The target was the PucR C-terminal helix-turn-helix domain-containing protein from Streptococcus ictaluri.

Target sequence: MFVFDLAERVDDDILSKVDAIYSDYYETLIVFAKENSNYLRTSQKLHIHRNTLSYRLNRIKEETGLDPCLWYQLTRLLYYFSLSYLK

Starting antibody Fv, with heavy chain (HC) and light chain (LC) each numbered sequentially: VH: EVQLVESGGGLVQPGGSLRLSCAASGFELEYSNMVWVRQAPGKGLEWVAFIMAFPDIKYYADTMKGRFTISRDNSKNTLYLQMNSLRAEDTAVYYCTRADISYGYYDVWGQGTLVTVSS VL: DIQMTQSPSSLSASVGDRVTITCSASSSVDDVYWYQQKPGKSPKPWIYRTSNLVSGVPSRFSGSGSGTDFTLTISSLQPEDFATYYCQHRRSMPWTFGQGTKVEIK

Predicted structure:
């Protein structure tokens, strides 16, 4: 189910952290999600080395506290990044 | 080079339907935020519809809701605008354009395709 | 919906003049975006997030403003600057454009 927790309110702390890094990582997250969290396919689509992809995903985790490698947390990240884009 | 080419415009009667196509080259539509903007002859720009790369969410201007459908076919790298129940005020040049993934301004525009709704 | 009103709707100016176009929002917006359009051509992005010039836009262009009032300024008008300029907000859907300001040669 790709439904955000609609009953859960937006966490302003997470949104603020996402706003700060959004423009650097949104494309990386979109491609990672659409390639089913496959590192090889993601890095190929982004035209980057796998080590660069690992670095970006770790930076997202460090900055937001949400790990893109965990399916539920990736879903939450995509929700917050889309909110940041639409503001 | 990055390019958008619209097609499918033409003359149509009120109440009719038309499907516009926008072929993308030089980038993958699947990972892009895409927009339709129209311009009536001699008039200003009007935002029509938006489709987000992910999640797959679609937004429409109020006057187009229920009549227009934005969609894409990633295998053909083509964006569509299905227009139903057309009215005279829908007469315009229709542009497809790409919203920059970071800042949201429309960085790539097609040449436009003219839709004329007239009896 | 947030309405964007540009002023003036048109203006005539000479090469070398300083030109100022205003864009007013019916309620507060974070930023505005400017587009240039020449007759028979597709619009081009010109200024994003109020004051940032799109790559290739000459430095004689500048943007400023906040809240409801925004401006695009051309410090010394050149022949290639005669066009229609549109502002747009992205505060909330719908992302409305202003009606445009046509800059014409005197």
């Amino acid at each position: 189910m790709f439904v955000f927790d609609l009953a859960e309110r937006v966490d302003d702390d997470i949104l603020s952290k996402v706003d700060a890094i959004y423009s650097d990582y949104y494309e990386t997250l979109i491609v990672f999600a659409k390639e089913n969290s496959n590192y090889l396919r993601t890095s190929q689509k982004l035209h980057i080395h796998r080590n660069t992809l690992s670095y970006r995903l770790n930076r997202i985790k460090e900055e937001t506290g949400l790990d893109p490698c965990l399916w539920y947390q990736l879903t939450r990240l995509l929700y917050y990044f889309s909110l940041s884009y639409l503001k | 080079e990055v390019q958008l080419v619209e097609s499918g415009g033409g003359l149509v009667q009120p109440g009719g339907s038309l499907r516009l196509s926008c072929a993308a080259s030089g980038f993958e539509l699947e990972y892009s935020n895409m927009v339709w903007v129209r311009q009536a002859p001699g008039k200003g720009l009007e935002w029509v519809a938006f489709i987000m790369a992910f999640p797959d969410i679609k937004y429409y201007a109020d006057t187009m809701k229920g009549r227009f459908t934005i969609s894409r076919d990633n295998s053909k790298n083509t964006l569509y605008l299905q227009m139903n129940s057309l009215r005279a005020e829908d007469t315009a040049v229709y542009y497809c354009t790409r919203a920059d993934i970071s800042y949201g301004y429309y960085d790539v525009w097609g040449q436009g395709t003219l839709v004329t709704v007239s009896s | 919906d947030i309405q964007m009103t540009q002023s003036p709707s048109s203006l005539s100016a000479s090469v070398g003049d300083r030109v100022t176009i205003t864009c007013s929002a019916s309620s507060s917006v974070d930023d505005v975006y400017w587009y240039q359009q020449k007759p028979g051509k597709s619009p081009k992005p010109w200024i994003y997030r109020t004051s940032n010039l799109v790559s290739g836009v000459p430095s004689r262009f500048s943007g400023s403003g906040s809240g409801t009032d925004f401006t695009l300024t051309i410090s010394s008008l050149q022949p290639e600057d005669f066009a229609t300029y549109y502002c747009q907000h992205r505060r909330s859907m719908p992302w409305t454009f202003g009606q445009g300001t046509k800059v014409e040669i005197k």

All structures and binding effects here were predicted from computer models, not measured.

The first variant combined HC E30D, HC M52Y, HC I101L and HC G104N, and was predicted to boost affinity over the starting design. HC D30 still rested against the target's K34 but added a salt bridge and a hydrogen bond. HC Y52 gave up packing on target Y85 and hydrogen-bonded to the backbone of target S82. HC L101 lost a hydrogen bond to target Y22 but reached target E27. HC N104 packed and hydrogen-bonded against target Y85, which the glycine had only grazed. The added polar contacts plausibly helped, though no mutation can be credited alone. This became the reference, the design to beat.

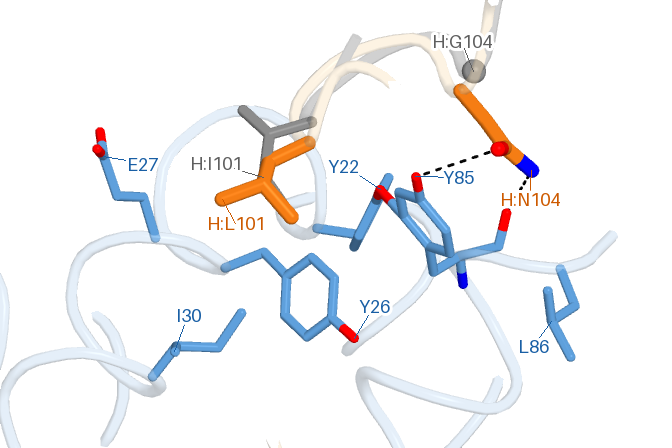
HC I101L and HC G104N near target Y26, E27, I30 and Y85, with old side chains gray, new ones orange and target residues blue. Each close-up shows one of several predicted models, with close polar atoms joined by dashes; the discussion ignores those that don't recur across predictions.

With HC A99T, LC D31Y and LC M93I, the modelled complex was about as tight as the reference. HC T99 replaced alanine's backbone hydrogen bond to target Y85 with one from its side chain, LC I93 settled against target L86, and LC Y31 found no stable partner. Three other hydrogen bonds to Y85 disappeared, so gains and losses may have cancelled. The reference stayed.

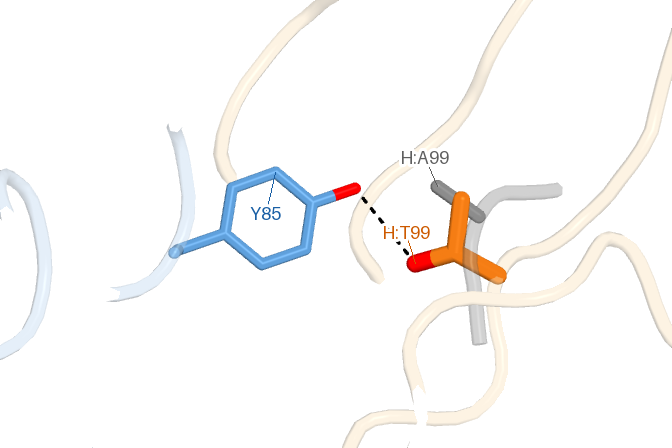
HC A99T beside target Y85.

For HC E28Y, HC Y31K, HC F50Y and HC D100S, the predicted interface was far worse, and the model could not place the antibody reliably. In the reference, HC E28 formed a salt bridge with target K45, while HC Y31 lay against target V31, K34 and K45 and hydrogen-bonded to E35. Removing an acid and adding a lysine beside two target lysines may have been costly, but the other mutations also altered residues touching target Y85.

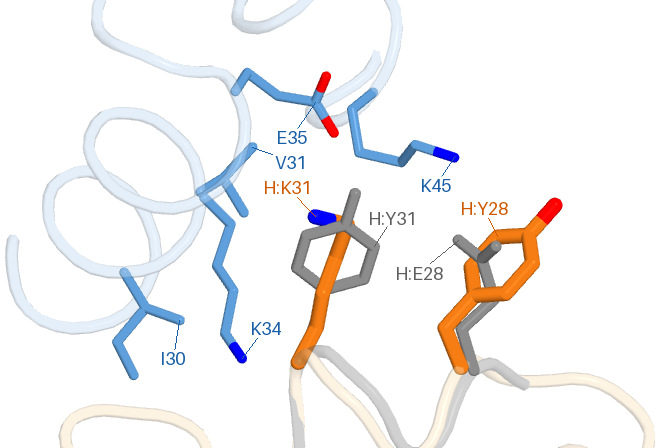
HC Y31K and HC E28Y laid onto the reference pose, near target V31, K34, E35 and K45.

With HC Y31E and HC F54W applied, predicted binding was sharply reduced, again without a trustworthy pose. Glutamate would remove the ring at HC 31 and put a negative charge near target E35. Tryptophan may also have been too bulky where HC F54 had fitted against target F2, A33, K34 and L78.

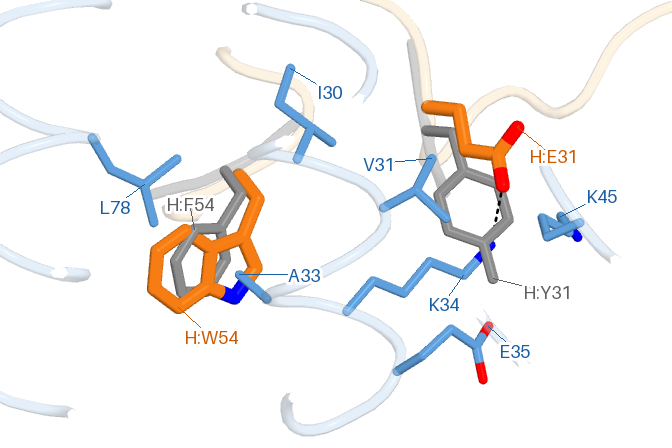
HC Y31E and HC F54W near target V31, A33, K34, E35 and L78.

As far as predicted binding went, HC Y52N with HC S102F was strongly detrimental, and no dependable pose emerged. Asparagine probably could not replace tyrosine's coverage of target S82 and L86. Phenylalanine, meanwhile, added a large ring where a small serine had only brushed target Y22 and S23.

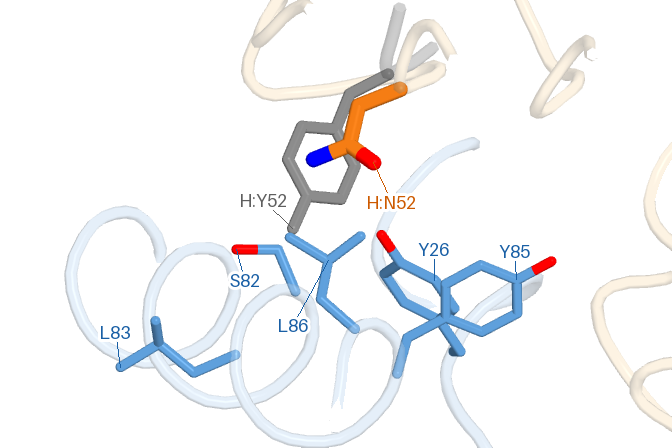
HC Y52N near target S82, Y85 and L86.

Incorporating HC D30Q and HC Y31M was predicted to reduce affinity. Neutral HC Q30 lost the salt bridge and hydrogen bond to target K34. HC M31 preserved the packing on target V31, K34 and K45 but, lacking a hydroxyl, lost the hydrogen bond to E35. Packing alone seemed insufficient on this charged patch, and the reference was retained.

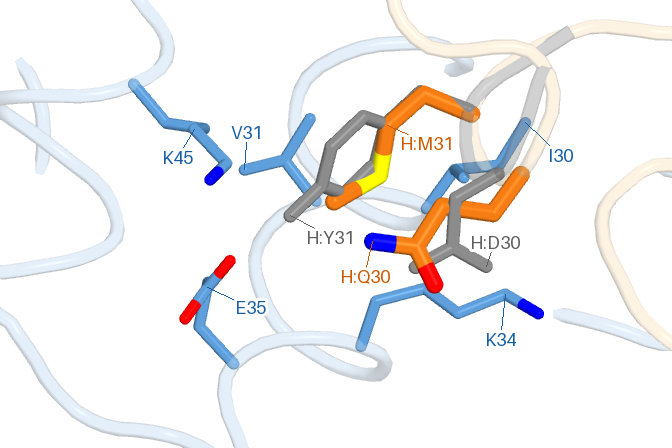
HC Y31M and HC D30Q near target V31, K34, E35 and K45.

The complex bearing HC K58S, HC Y59R and LC D31Y was computed to be tighter than the reference. HC R59 traded packing on target L86 for a salt bridge with target D5, and LC Y31 now leaned on target K87. HC 58 made no lasting contact as either residue. The new contacts apparently outweighed the loss of HC F50's packing and HC Y52's hydrogen bond. All three mutations entered the new reference.

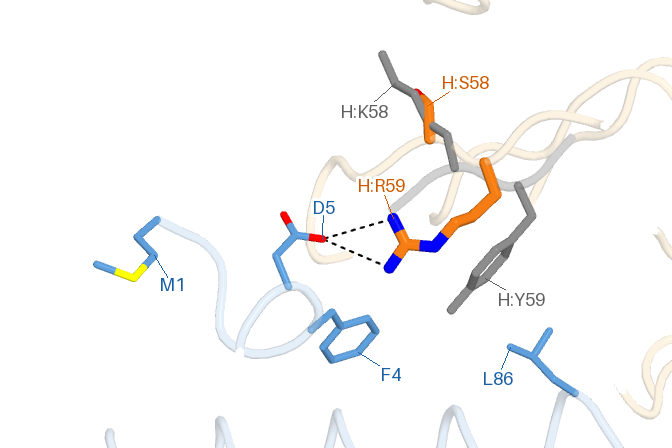
HC Y59R and HC K58S near target F4, D5 and L86.

The modelled interface for HC N33Y, HC L101Y, LC D30W and LC R90D was far worse, with no reliable pose. HC N33 had hydrogen-bonded to target Y85, HC L101 had packed on target Y26, E27 and I30, and both LC residues had been near target K87. Three larger aromatic side chains might have crowded the interface, although the charge reversal at LC 90 could also have mattered.

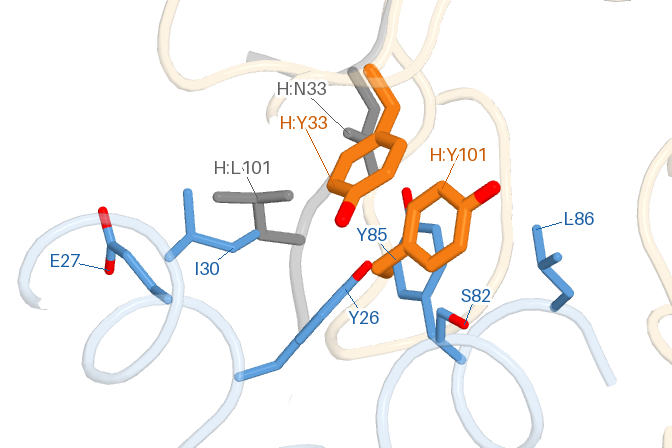
HC L101Y and HC N33Y laid onto the reference pose, near target Y26, E27, I30 and Y85.

With HC I57S, HC A99T and LC D30S applied, binding was predicted to fall steeply. HC S57 lost isoleucine's hydrophobic packing on target F2 and F4, and LC S30 hardly reached target K87, where the aspartate had rested. HC T99 again hydrogen-bonded to target Y85 through its side chain. The smaller serines may have left too little contact.

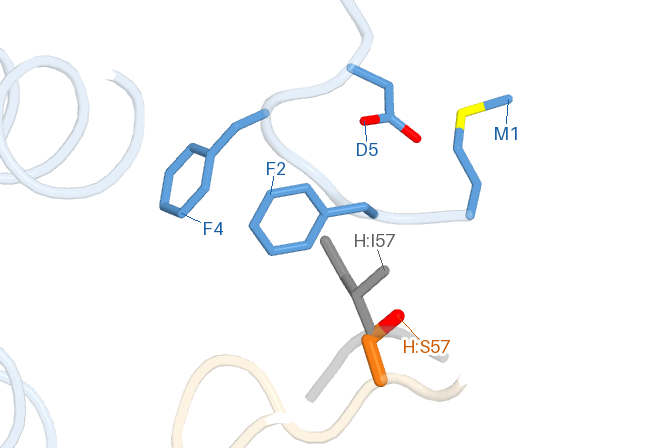
HC I57S near target M1, F2, F4 and D5.

For predicted binding, the combination of HC D30Q, HC P55R, HC N104Y and LC Y31G was very harmful. The pose was too uncertain to read, but each mutation replaced a residue that had been in contact: HC D30 with target K34, HC P55 with target F2 and F4, HC N104 with target Y85, and LC Y31 with target K87. Any of these could have contributed.

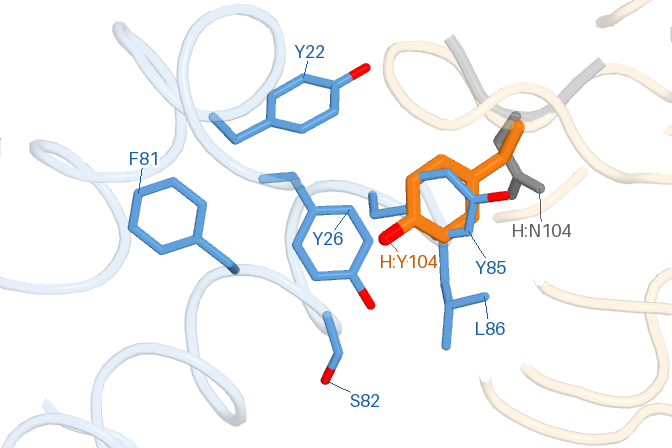
HC N104Y laid onto the reference pose, near target Y22, Y26 and Y85.

Incorporating just HC A99T and LC D30S was expected to reduce affinity greatly. HC T99 packed and hydrogen-bonded against target Y85, but HC N33 and HC D100 lost their hydrogen bonds to it, and LC S30 drew back from target K87. HC I57 was intact, so its replacement was not needed for a large predicted drop.

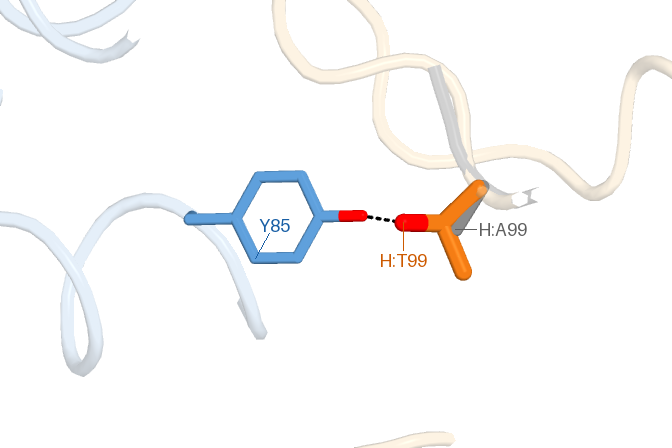
HC A99T next to target Y85.

The complex with HC I57S and HC A99T was likely much looser than the reference in the model. HC S57 exchanged packing on target F2 and F4 for a hydrogen bond to target D5. HC T99 engaged target Y85, while HC N33 again lost its hydrogen bond there. Threonine was common to three steep declines, yet it had also appeared in a neutral variant, so its role remained unclear.

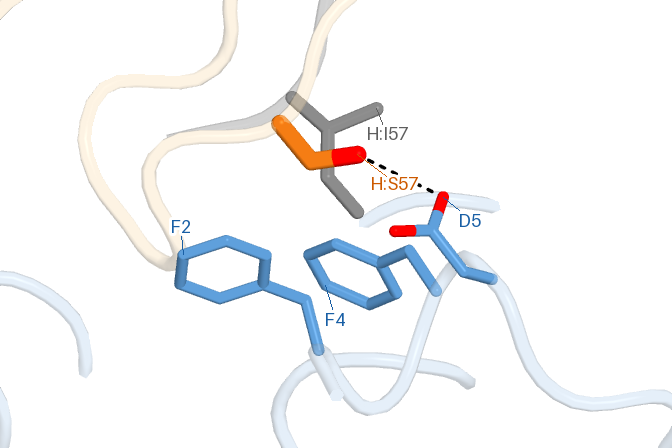
HC I57S beside target F2, F4 and D5.

The predicted interface for HC Y31H, HC L101I and LC R90G was far worse, and the antibody had no convincing placement. Histidine is shorter than tyrosine and may not have reached target E35. HC I101 restored the starting residue opposite target Y26, E27 and I30, while LC G90 removed a side chain that had skimmed target L86 and K87. The reference was unchanged.

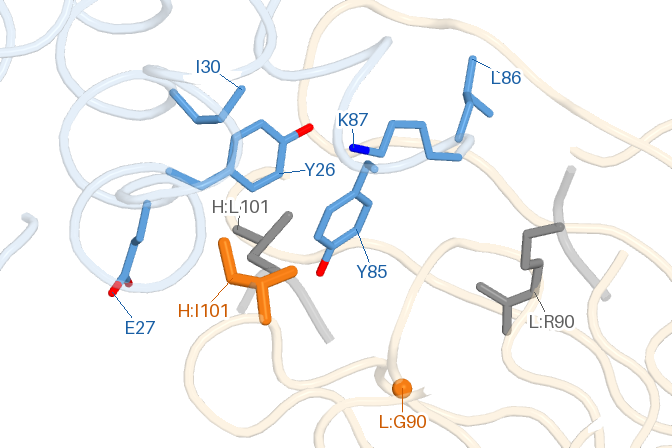
HC L101I and LC R90G near target Y26, E27, I30, L86 and K87.

With HC S32Y and HC A99T applied, predicted binding was greatly enhanced. HC 32 had no stable target contact before or after. HC T99 packed and hydrogen-bonded against target Y85, displacing HC N33 as a hydrogen-bond partner, much as in poorer variants. HC F50, however, regained its packing on target Y85 and L86. The new tyrosine may have helped indirectly by shaping the loops, but the contacts did not fully explain so large a gain. The pair was carried into a new reference.

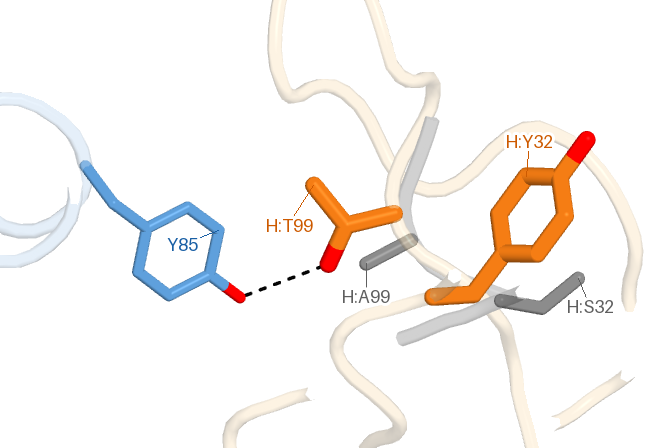
HC A99T and HC S32Y with target Y85.

As for predicted binding, HC I57S, HC D100N and LC D30S together were strongly detrimental. None of these positions had a persistent target contact in the new reference, so direct contacts did not explain the result. Elsewhere, HC F50 lost its packing on target L86, and HC Y52 and LC R90 lost contacts with target Y85, suggesting an indirect shift. The mutations were dropped.

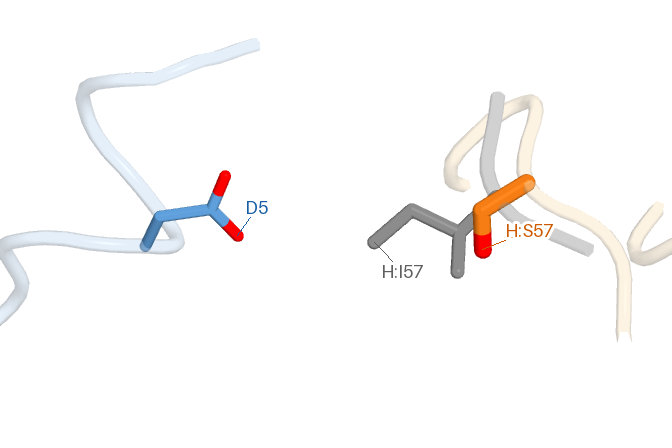
HC I57S near target D5.

The best design was therefore the variant that added HC S32Y and HC A99T. It also carried HC E30D, HC M52Y, HC K58S, HC Y59R, HC I101L, HC G104N and LC D31Y. Its interface was modelled with confidence, and it was predicted to bind far better than the starting antibody.

Final sequence: VH: EVQLVESGGGLVQPGGSLRLSCAASGFELDYYNMVWVRQAPGKGLEWVAFIYAFPDISRYADTMKGRFTISRDNSKNTLYLQMNSLRAEDTAVYYCTRTDLSYNYYDVWGQGTLVTVSS VL: DIQMTQSPSSLSASVGDRVTITCSASSSVDYVYWYQQKPGKSPKPWIYRTSNLVSGVPSRFSGSGSGTDFTLTISSLQPEDFATYYCQHRRSMPWTFGQGTKVEIK

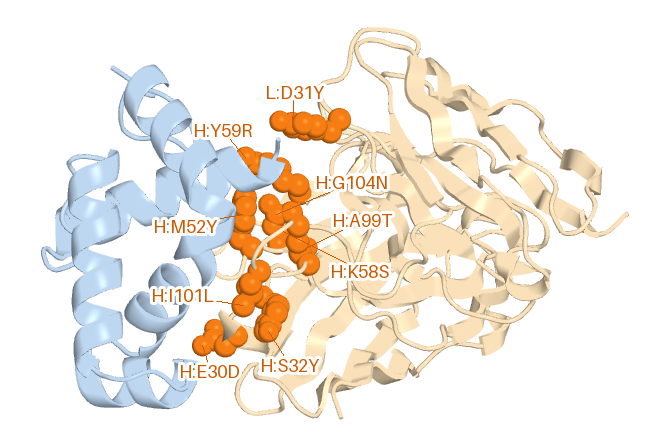
The whole final complex, with the target pale blue, the antibody pale orange and side chains that differ from the start as orange spheres.

The predictions favor a binder that surrounds target Y85 and L86 with aromatic rings, here HC F50, HC Y52 and LC W95, and adds small polar partners for Y85, such as HC N33 and HC T99. That threonine improved the prediction only alongside HC Y32. Nearby, the models favor leucine at HC 101 against target Y26 and E27, with serine at HC 102 and asparagine at HC 104 hydrogen-bonding to target S23 and Y22.

On the charged patch, they favor acids at HC 28 and HC 30 for target K45 and K34, and a tyrosine at HC 31 that both packs on target V31 and hydrogen-bonds to E35. HC A53 and HC F54 supply nonpolar contact with target I30 and L78. HC R59 and LC Y31 arrived in an improved variant, but their contacts did not persist in the final model.

The predictions argue against replacing HC Y31, neutralizing HC D30, putting serine at HC 57 or LC 30, and adding bulky rings at HC 33, 101, 102 or 104. Every such variant fared worse, though each carried several mutations, so these cautions apply most firmly to the combinations tried.